Engineer: The surface in question belongs to a DUF721 domain-containing protein from Candidatus Doudnabacteria, possibly one domain of it, and combines helices, strands and nearby loops. The binder is an antibody Fv.

Target sequence: MESLKNLLKQKKKGRGLNRPLQIYELFGVWNDRAKSYFGGKNIRCHPKFLRGKTLYVQVQGAALASELQLRHADLVKKINDHFGKKMVERIVFKL

Starting Fv: VH: QVQLVQSGAEVKKPGASVKVSCKVSGYTFDDYIIHWVRQAPGKGLEWMGGFVIGDDKAIYAQKFQGRVTMTEDTSTDTAYMELSSLRSEDTAVYYCATINFTEESIFGFGPWGQGTLVTVSS VL: QSVVTQPPSVSAAPGQKVTISCSGSSSNIGGYSVSWYQQLPGTAPKLLIYDDDERPSGIPDRFSGSKSGTSATLGITGLQTGDEADYYCGTGPFGRIPLVFGGGTKLTVL

Folding the sequences together gives this model.
Amino acid sequence: MESLKNLLKQKKKGRGLNRPLQIYELFGVWNDRAKSYFGGKNIRCHPKFLRGKTLYVQVQGAALASELQLRHADLVKKINDHFGKKMVERIVFKL
Amino acid sequence: QVQLVQSGAEVKKPGASVKVSCKVSGYTFDDYIIHWVRQAPGKGLEWMGGFVIGDDKAIYAQKFQGRVTMTEDTSTDTAYMELSSLRSEDTAVYYCATINFTEESIFGFGPWGQGTLVTVSS
Amino acid sequence: QSVVTQPPSVSAAPGQKVTISCSGSSSNIGGYSVSWYQQLPGTAPKLLIYDDDERPSGIPDRFSGSKSGTSATLGITGLQTGDEADYYCGTGPFGRIPLVFGGGTKLTVL
Repeated sequence: MESLKNLLKQKKKGRGLNRPLQIYELFGVWNDRAKSYFGGKNIRCHPKFLRGKTLYVQVQGAALASELQLRHADLVKKINDHFGKKMVERIVFKL
Repeated sequence: QVQLVQSGAEVKKPGASVKVSCKVSGYTFDDYIIHWVRQAPGKGLEWMGGFVIGDDKAIYAQKFQGRVTMTEDTSTDTAYMELSSLRSEDTAVYYCATINFTEESIFGFGPWGQGTLVTVSS
Repeated sequence: QSVVTQPPSVSAAPGQKVTISCSGSSSNIGGYSVSWYQQLPGTAPKLLIYDDDERPSGIPDRFSGSKSGTSATLGITGLQTGDEADYYCGTGPFGRIPLVFGGGTKLTVL
């Protein structure tokens, strides 16, 4: 636990990490992890906001929303693995 | 209230380098994220680069890769953008801008610095 | 490279309504949120609209935004001479950080 916190502090040389900056990182991680299911191609979605531990994501098209919903649990795991904690409990896909 | 104050105008010859500073004030206990956007005379806004969380170095627009370096000095709350191998088409106003965000979301750029005119002429 | 297009200029009389378009593709406007920036003469840009249609605090409701498909629109009603400025749309994948700007639209209030 403490060594992971120290590693995160080391990774932000020249940039501090605080609660507002975690949202900036979350939105970047979302984009990187979500597009991995689609061969690294940009997909038509973007995070809107984090309310509590629920991430709201805007998605263009019901087919993409269904694809992402099928991967909900894996996406939550990938995001939380990056942060080393439960950053997100669920994701809501909005059309 | 966050304010960004940039260094003064510069005149450079082709092939030289320029380093523009951006001092951030008004933050008390929160951090900030600085991006750089330039605007050639009579032209539109062009994103150059900035820091993206998840990496401890800045990400640059492809056209500036290899010529631009963005750094910060946290002891003085000052960000720097250095552009090398200057050409006449690099004549522009260079802006620094913060990312406007809260614990819940990101809203885009703002506030901005006042801009720094860099003129590249023979 | 992703391209986002705006008309170079628009004009209308005081009190009238004007719209400014921002046209792109499914890989930019169609996939990511759009923001709008106002740049008054000799000043830095100011955020006017975010997330397609939301106004920051202090922006009057005569400014509005919308998006349909791969096109976004800034609407301005009750035009004032102080609205004479350049207007830019922006979009990008990093949570409303515009890595791509439109070319800008000069609004003249006649």

How should I read the results?

Analyst: Every structure and outcome here is a computed view of the interface, with nothing measured in a lab. Numbering runs sequentially along each chain. Binder residues carry VH or VL, and unprefixed ones are the target's. Each mutant is compared with the parent sequence, the best design so far.

Engineer: What happens with VH Y32D and F51V plus VL S27D and G31H?

Analyst: Predicted affinity decreases. Neither the starting Fv nor this mutant settles into a credible binding pose, so there are no contacts to explain the difference.

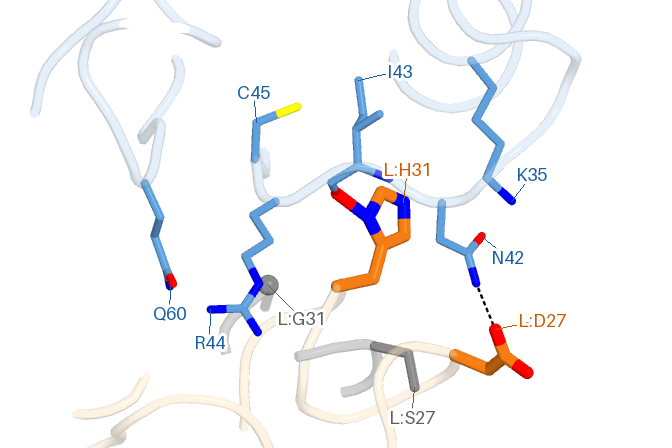
VL G31H and S27D near N42, R44 and Q60, with old side chains gray, new ones orange and target residues blue, as in all close-ups. Dashes in these pictures mark polar contacts in a single prediction; a bond that most other predictions lack is treated as absent in the text.

Engineer: And VL Y32R with VL F94Y?

Analyst: That is a large predicted gain, and both swaps enter the parent sequence. A defined pose appears, with VL Y94 in CDR-L3 packing against F27 and P47, while VL R32 in CDR-L1 only grazes H46. An aromatic ring suits those nonpolar partners, but the old phenylalanine has one too, and neither swap can be credited alone.

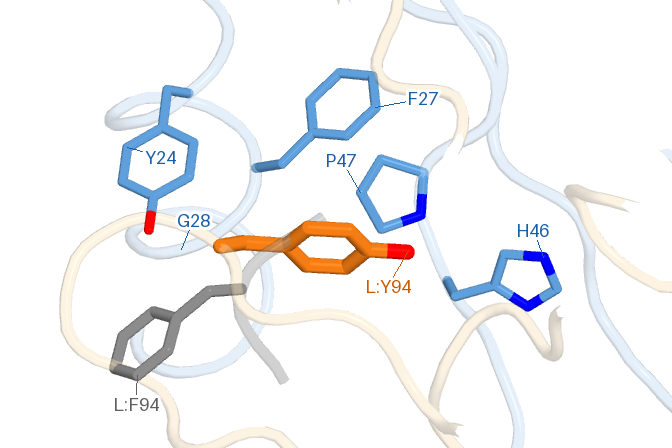
VL F94Y near Y24, F27 and P47, with the old binder laid onto the new pose.

Engineer: What about VH S105G, in CDR-H3?

Analyst: Predicted affinity decreases sharply. The serine hydrogen-bonds to the K48 backbone and packs against F49, whereas glycine merely brushes I23, F27 and K48. VH I33 also loses its packing on L21. The serine probably fastens the loop to this strand, and glycine may add unhelpful flexibility.

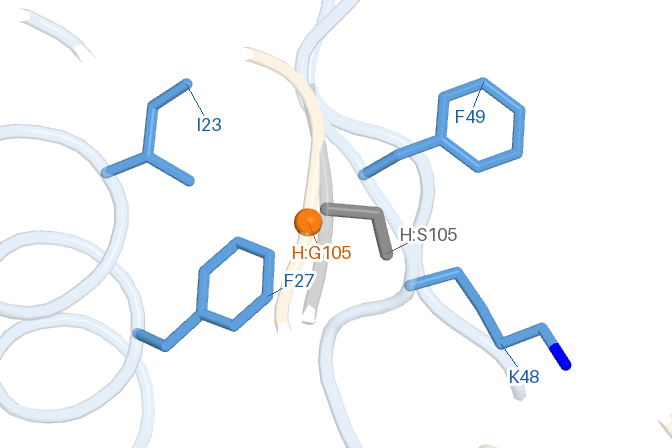
VH S105G beside I23, F27, K48 and F49.

Engineer: Suppose we pair VH E104Q with VL S27R?

Analyst: The result is a predicted loss. VH Q104 keeps the main-chain hydrogen bond with L50 but gives up glutamate's packing there, and VL R27 rests on N42 as the serine does. Elsewhere, VH I53 gains contact with E25 and VL G95 loses a bond to Y24. Both swaps make the binder more positive, which may suit this basic target poorly.

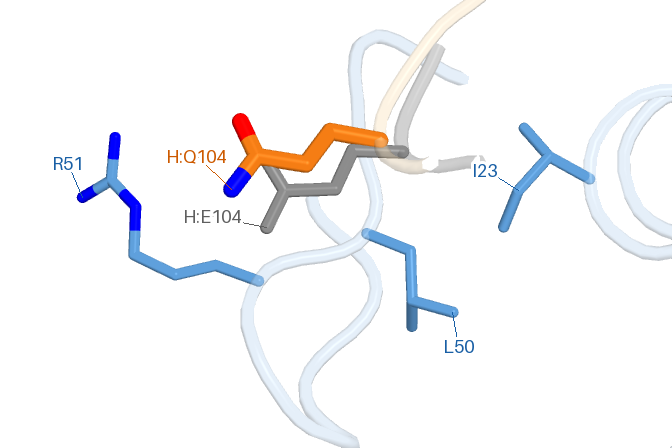
VH E104Q beside I23, L50 and R51.

Engineer: How does VL G30N fare?

Analyst: It brings a large predicted loss. The glycine's backbone in CDR-L1 hydrogen-bonds to Q60, and with asparagine the Fv has no reliable pose. Perhaps that close approach leaves no room for a side chain, or the loop needs a bend that glycine makes easily.

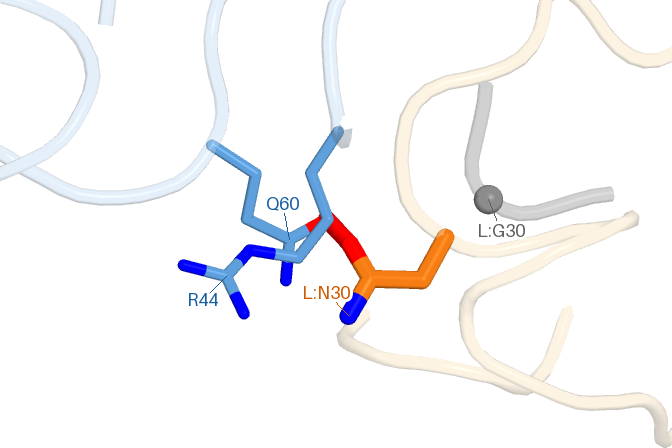
VL G30N near R44 and Q60.

Engineer: Take VH S105D together with VL R32V, P93W and Y94W.

Analyst: Predicted affinity decreases steeply, and the pose becomes uncertain. The swaps replace the serine bonded to K48, the tyrosine on F27 and P47, and residues lightly touching H46 and Y24. Adjacent tryptophans could crowd the helix, but any of these changes might be responsible.

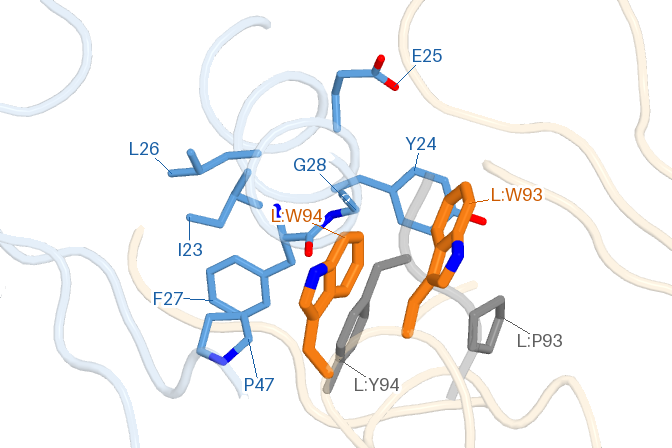
VL Y94W and P93W near Y24, F27 and P47, with the mutant laid onto the parent's pose.

Engineer: What does VL S33A do?

Analyst: It gives a predicted gain and joins the parent sequence. Serine and alanine in this CDR-L1 position both pack against H46, so the hydroxyl seems dispensable, and a plain methyl may sit more comfortably on the ring. The contacts don't really explain the gain, since VL Y94 loses P47 and VL G95 loses a hydrogen bond to Y24.

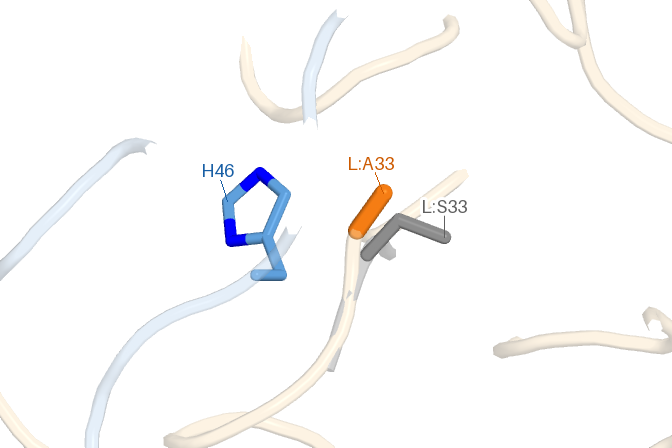
VL S33A beside H46.

Engineer: And VL Y94N?

Analyst: Here predicted affinity decreases. In the current parent the tyrosine packs against Y24 and F27, while asparagine only skims those residues and G28. A new salt bridge from VH E103 to R19 and altered bonding between VL G95 and Y24 don't compensate. This aromatic patch apparently prefers a broad ring to a short amide.

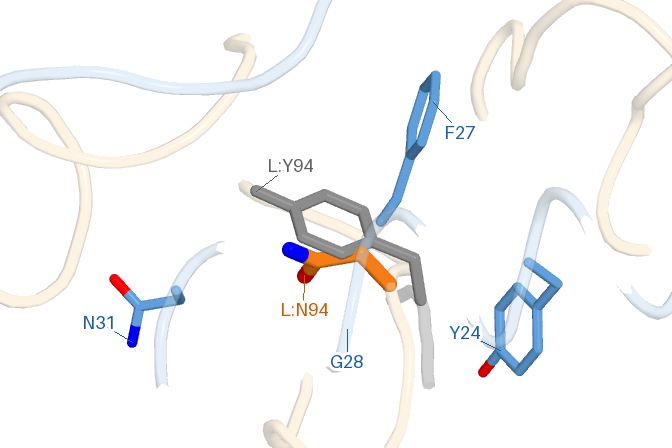
VL Y94N near Y24, F27, G28 and N31.

Engineer: What comes of VH I53Y with VL S26L, D52P and G95K?

Analyst: They produce a large predicted loss. VH Y53 keeps the packing on L21 and Y24. VL L26 spreads over N42, I43 and R44 but cannot make serine's hydrogen bond to R44, and VL P52 trades a faint touch on H46 for packing on K48. VL K95 gains a salt bridge with E25 but loses the main-chain bond with Y24, and VL Y94 also slips off Y24. The lost bonds may outweigh the additions, though no swap is isolated.

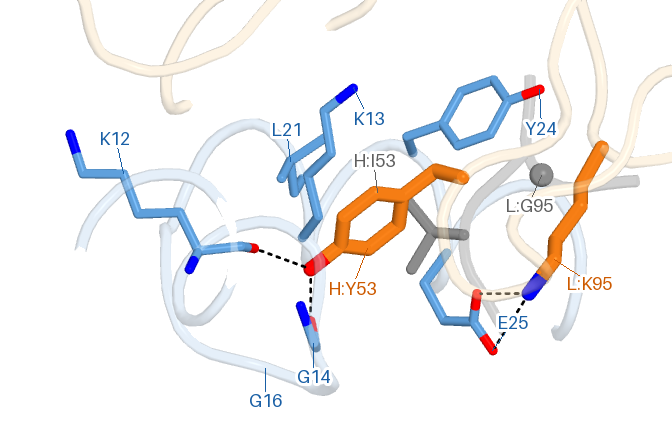
VH I53Y and VL G95K near L21, Y24 and E25.

Engineer: How about VL P93I and Y94R?

Analyst: Predicted affinity decreases markedly. VL I93 grazes Y24 just as the proline does. VL R94 packs on F27 and N31 and hydrogen-bonds to N31, but lacks tyrosine's packing on Y24, and the bonding of VL G95 to Y24 changes. Losing the ring plausibly hurts again, although removing proline could also loosen CDR-L3.

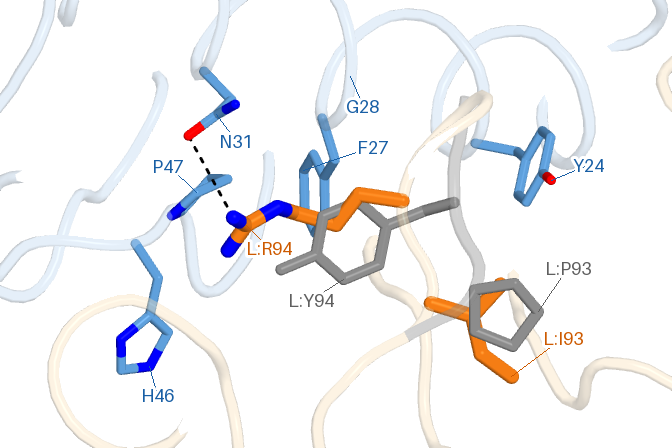
VL Y94R and P93I near Y24, F27 and N31.

Engineer: Consider VH D30G, Y32V, F51D and E104L.

Analyst: The predicted loss is large. VH positions 30 and 51 touch the target only lightly before and after, and VH 32 has no lasting contact. VH L104 keeps the main-chain bond with L50 and packs on R51, but loses the packing on L50 and the salt bridge that glutamate makes with R51 in this parent. That charge pair is a likely cost, though the other swaps could disturb the loops' support.

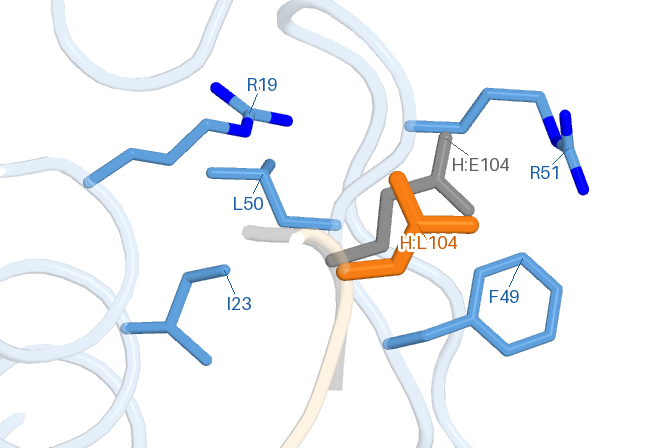
VH E104L beside F49, L50 and R51.

Engineer: What of VH F51Y and I53L with VL S26Q and R32H?

Analyst: Together they amount to a predicted loss. VH Y51 still grazes Y24, VH L53 still packs on L21 and Y24, and VL H32 stays marginal. VL Q26 keeps a hydrogen bond to R44 and adds one to the N42 backbone. However, VL S27 loses N42 and VL G95 loses its main-chain bond with Y24, so the cost may lie in small shifts nearby.

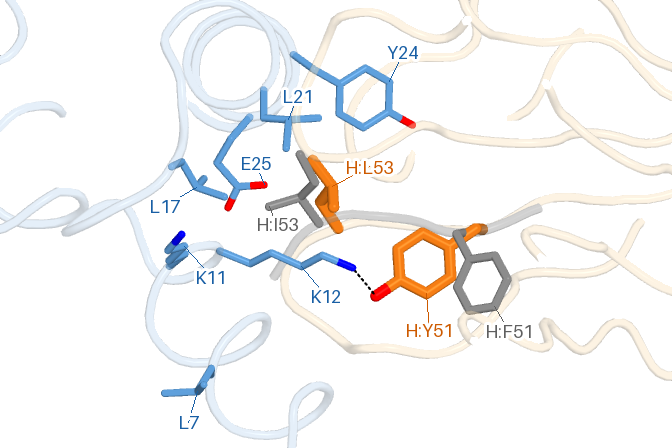
VH I53L and F51Y near L21, Y24 and E25.

Engineer: And VL A33H alone?

Analyst: Predicted affinity decreases greatly. Alanine packs against H46, but histidine leaves no dependable pose. Since serine and alanine both fit, the space is probably too tight for a ring.

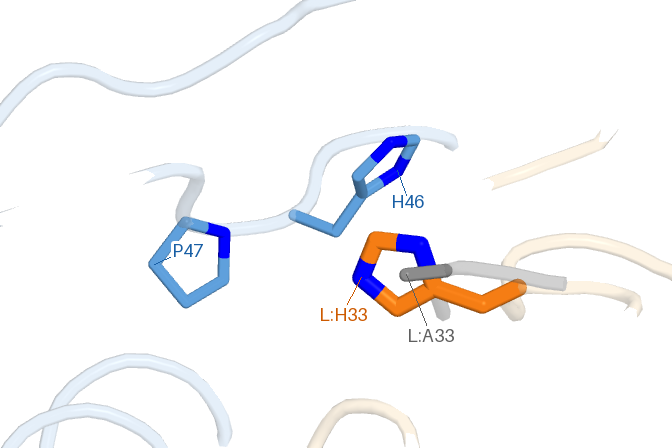
VL A33H beside H46 and P47.

Engineer: What happens with VH F29V and D30W plus VL R32L and A33Y?

Analyst: That makes a large predicted loss, without a convincing pose. In the parent, VH F29 has no persistent contact, VH D30 brushes K13 and N18, and VL R32 brushes N31 and H46. Tyrosine in place of the alanine against H46 is a natural suspect, given the histidine result, but the others may contribute.

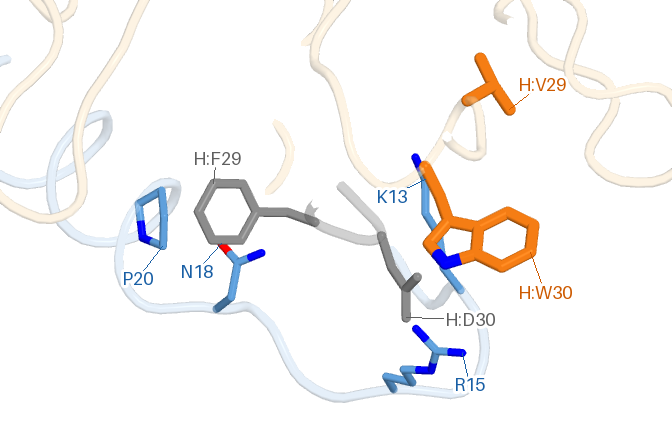
VH D30W and F29V near K13, N18 and P20, with the mutant laid onto the parent's pose.

Engineer: How do VH I53V, D55Y and D56G fare with VL G95S?

Analyst: Predicted affinity increases, and all four pass into the parent sequence. The pose shifts. In CDR-H2, VH V53 retreats from L21 and Y24 to a faint touch on L21, VH Y55 packs on E25 where aspartate has no steady partner, and VH 56 stays out of contact. VL S95 replaces glycine's main-chain bond with hydrogen bonds to the Y24 backbone and to E25, and packs on Y24.

Elsewhere, VH E104 gains packing on R51 and VL R96 on V29, while some packing on P20, L21 and Y24 goes. A small hydroxyl and less negative charge near E25 both make chemical sense, but the credit belongs to the set.

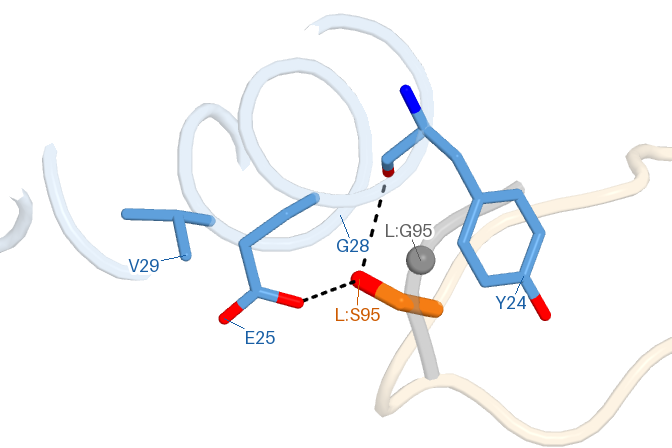
VL G95S near Y24, E25, G28 and V29.

Engineer: What about VL I97T?

Analyst: Predicted affinity is essentially unchanged, so the parent stays. Isoleucine in CDR-L3 packs on G28 and N31, while threonine only grazes N31. VL R96 picks up G28 and VH Y55 reaches L7 and K11, which may offset the difference.

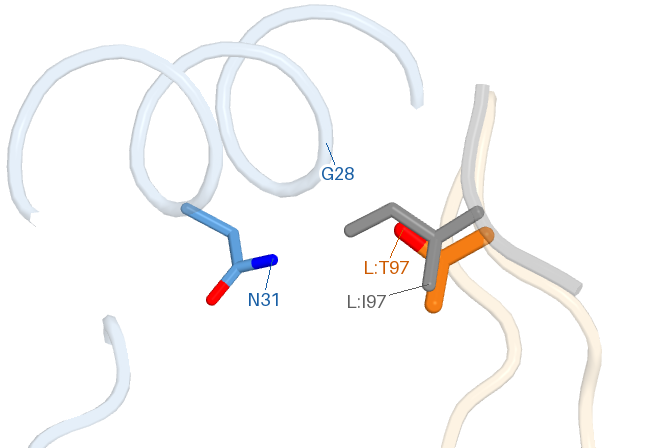
VL I97T beside G28 and N31.

Engineer: And VH I33V, in CDR-H1?

Analyst: Predicted affinity holds about level, and the swap is not kept. The shorter valine retains Y24 but lets go of L21, while the backbone of VH D31 gains a hydrogen bond to N18. Either branched side chain seems adequate.

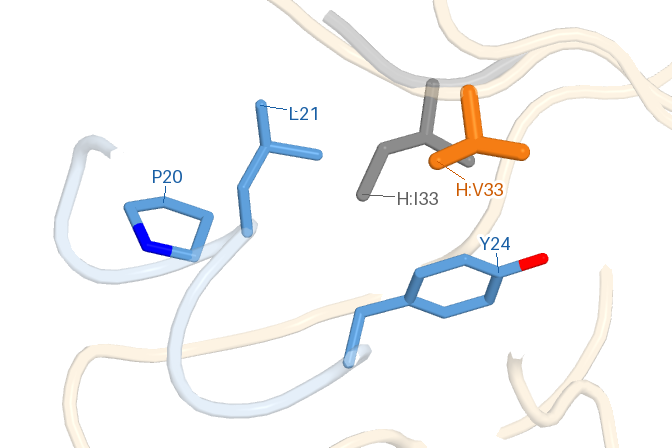
VH I33V near P20, L21 and Y24.

Engineer: Which design comes out best overall?

Analyst: It carries VH I53V, D55Y and D56G with VL Y32R, S33A, F94Y and G95S. Its modelled interface is confident, and it represents a large predicted gain over the start.

Final Fv: VH: QVQLVQSGAEVKKPGASVKVSCKVSGYTFDDYIIHWVRQAPGKGLEWMGGFVVGYGKAIYAQKFQGRVTMTEDTSTDTAYMELSSLRSEDTAVYYCATINFTEESIFGFGPWGQGTLVTVSS VL: QSVVTQPPSVSAAPGQKVTISCSGSSSNIGGRAVSWYQQLPGTAPKLLIYDDDERPSGIPDRFSGSKSGTSATLGITGLQTGDEADYYCGTGPYSRIPLVFGGGTKLTVL

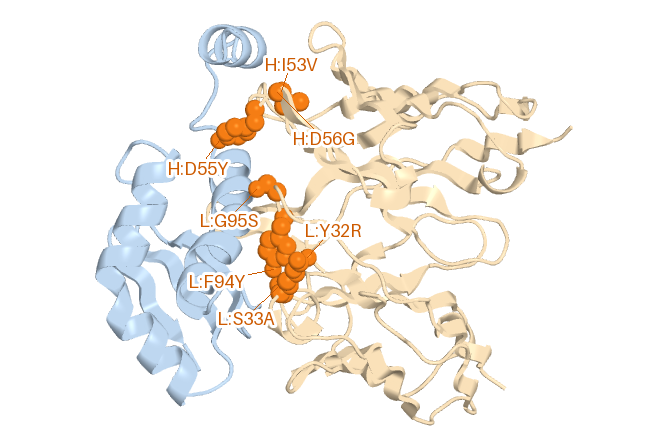
The whole final complex, with the target pale blue, the binder pale orange and side chains that differ from the start as orange spheres.

Engineer: So what does this target want from a binder?

Analyst: The predictions favor nonpolar cover for the helix around Y24 and F27, from VH I33, V52, I99 and I106 and an aromatic ring at VL 94. Neighbouring E25 takes a hydrogen bond from VL S95, a salt bridge from VL R96 and packing from VH Y55.

Along the strand, they favor serine at VH 105 for the K48 backbone and glutamate at VH 104 for L50 and R51, with VL D51 meeting H46 and K48. CDR-L1 fares best with glycine at VL 30 by Q60 and alanine at VL 33 against H46, while VL S26 bonds to R44.

VH 33 and VL 97 tolerate modest trimming. The predictions argue against enlarging VL 30 or 33, stripping the serine from VH 105 or removing the ring at VL 94. Less certainly, they discourage neutralizing VH E104 or trading established hydrogen bonds for extra bulk.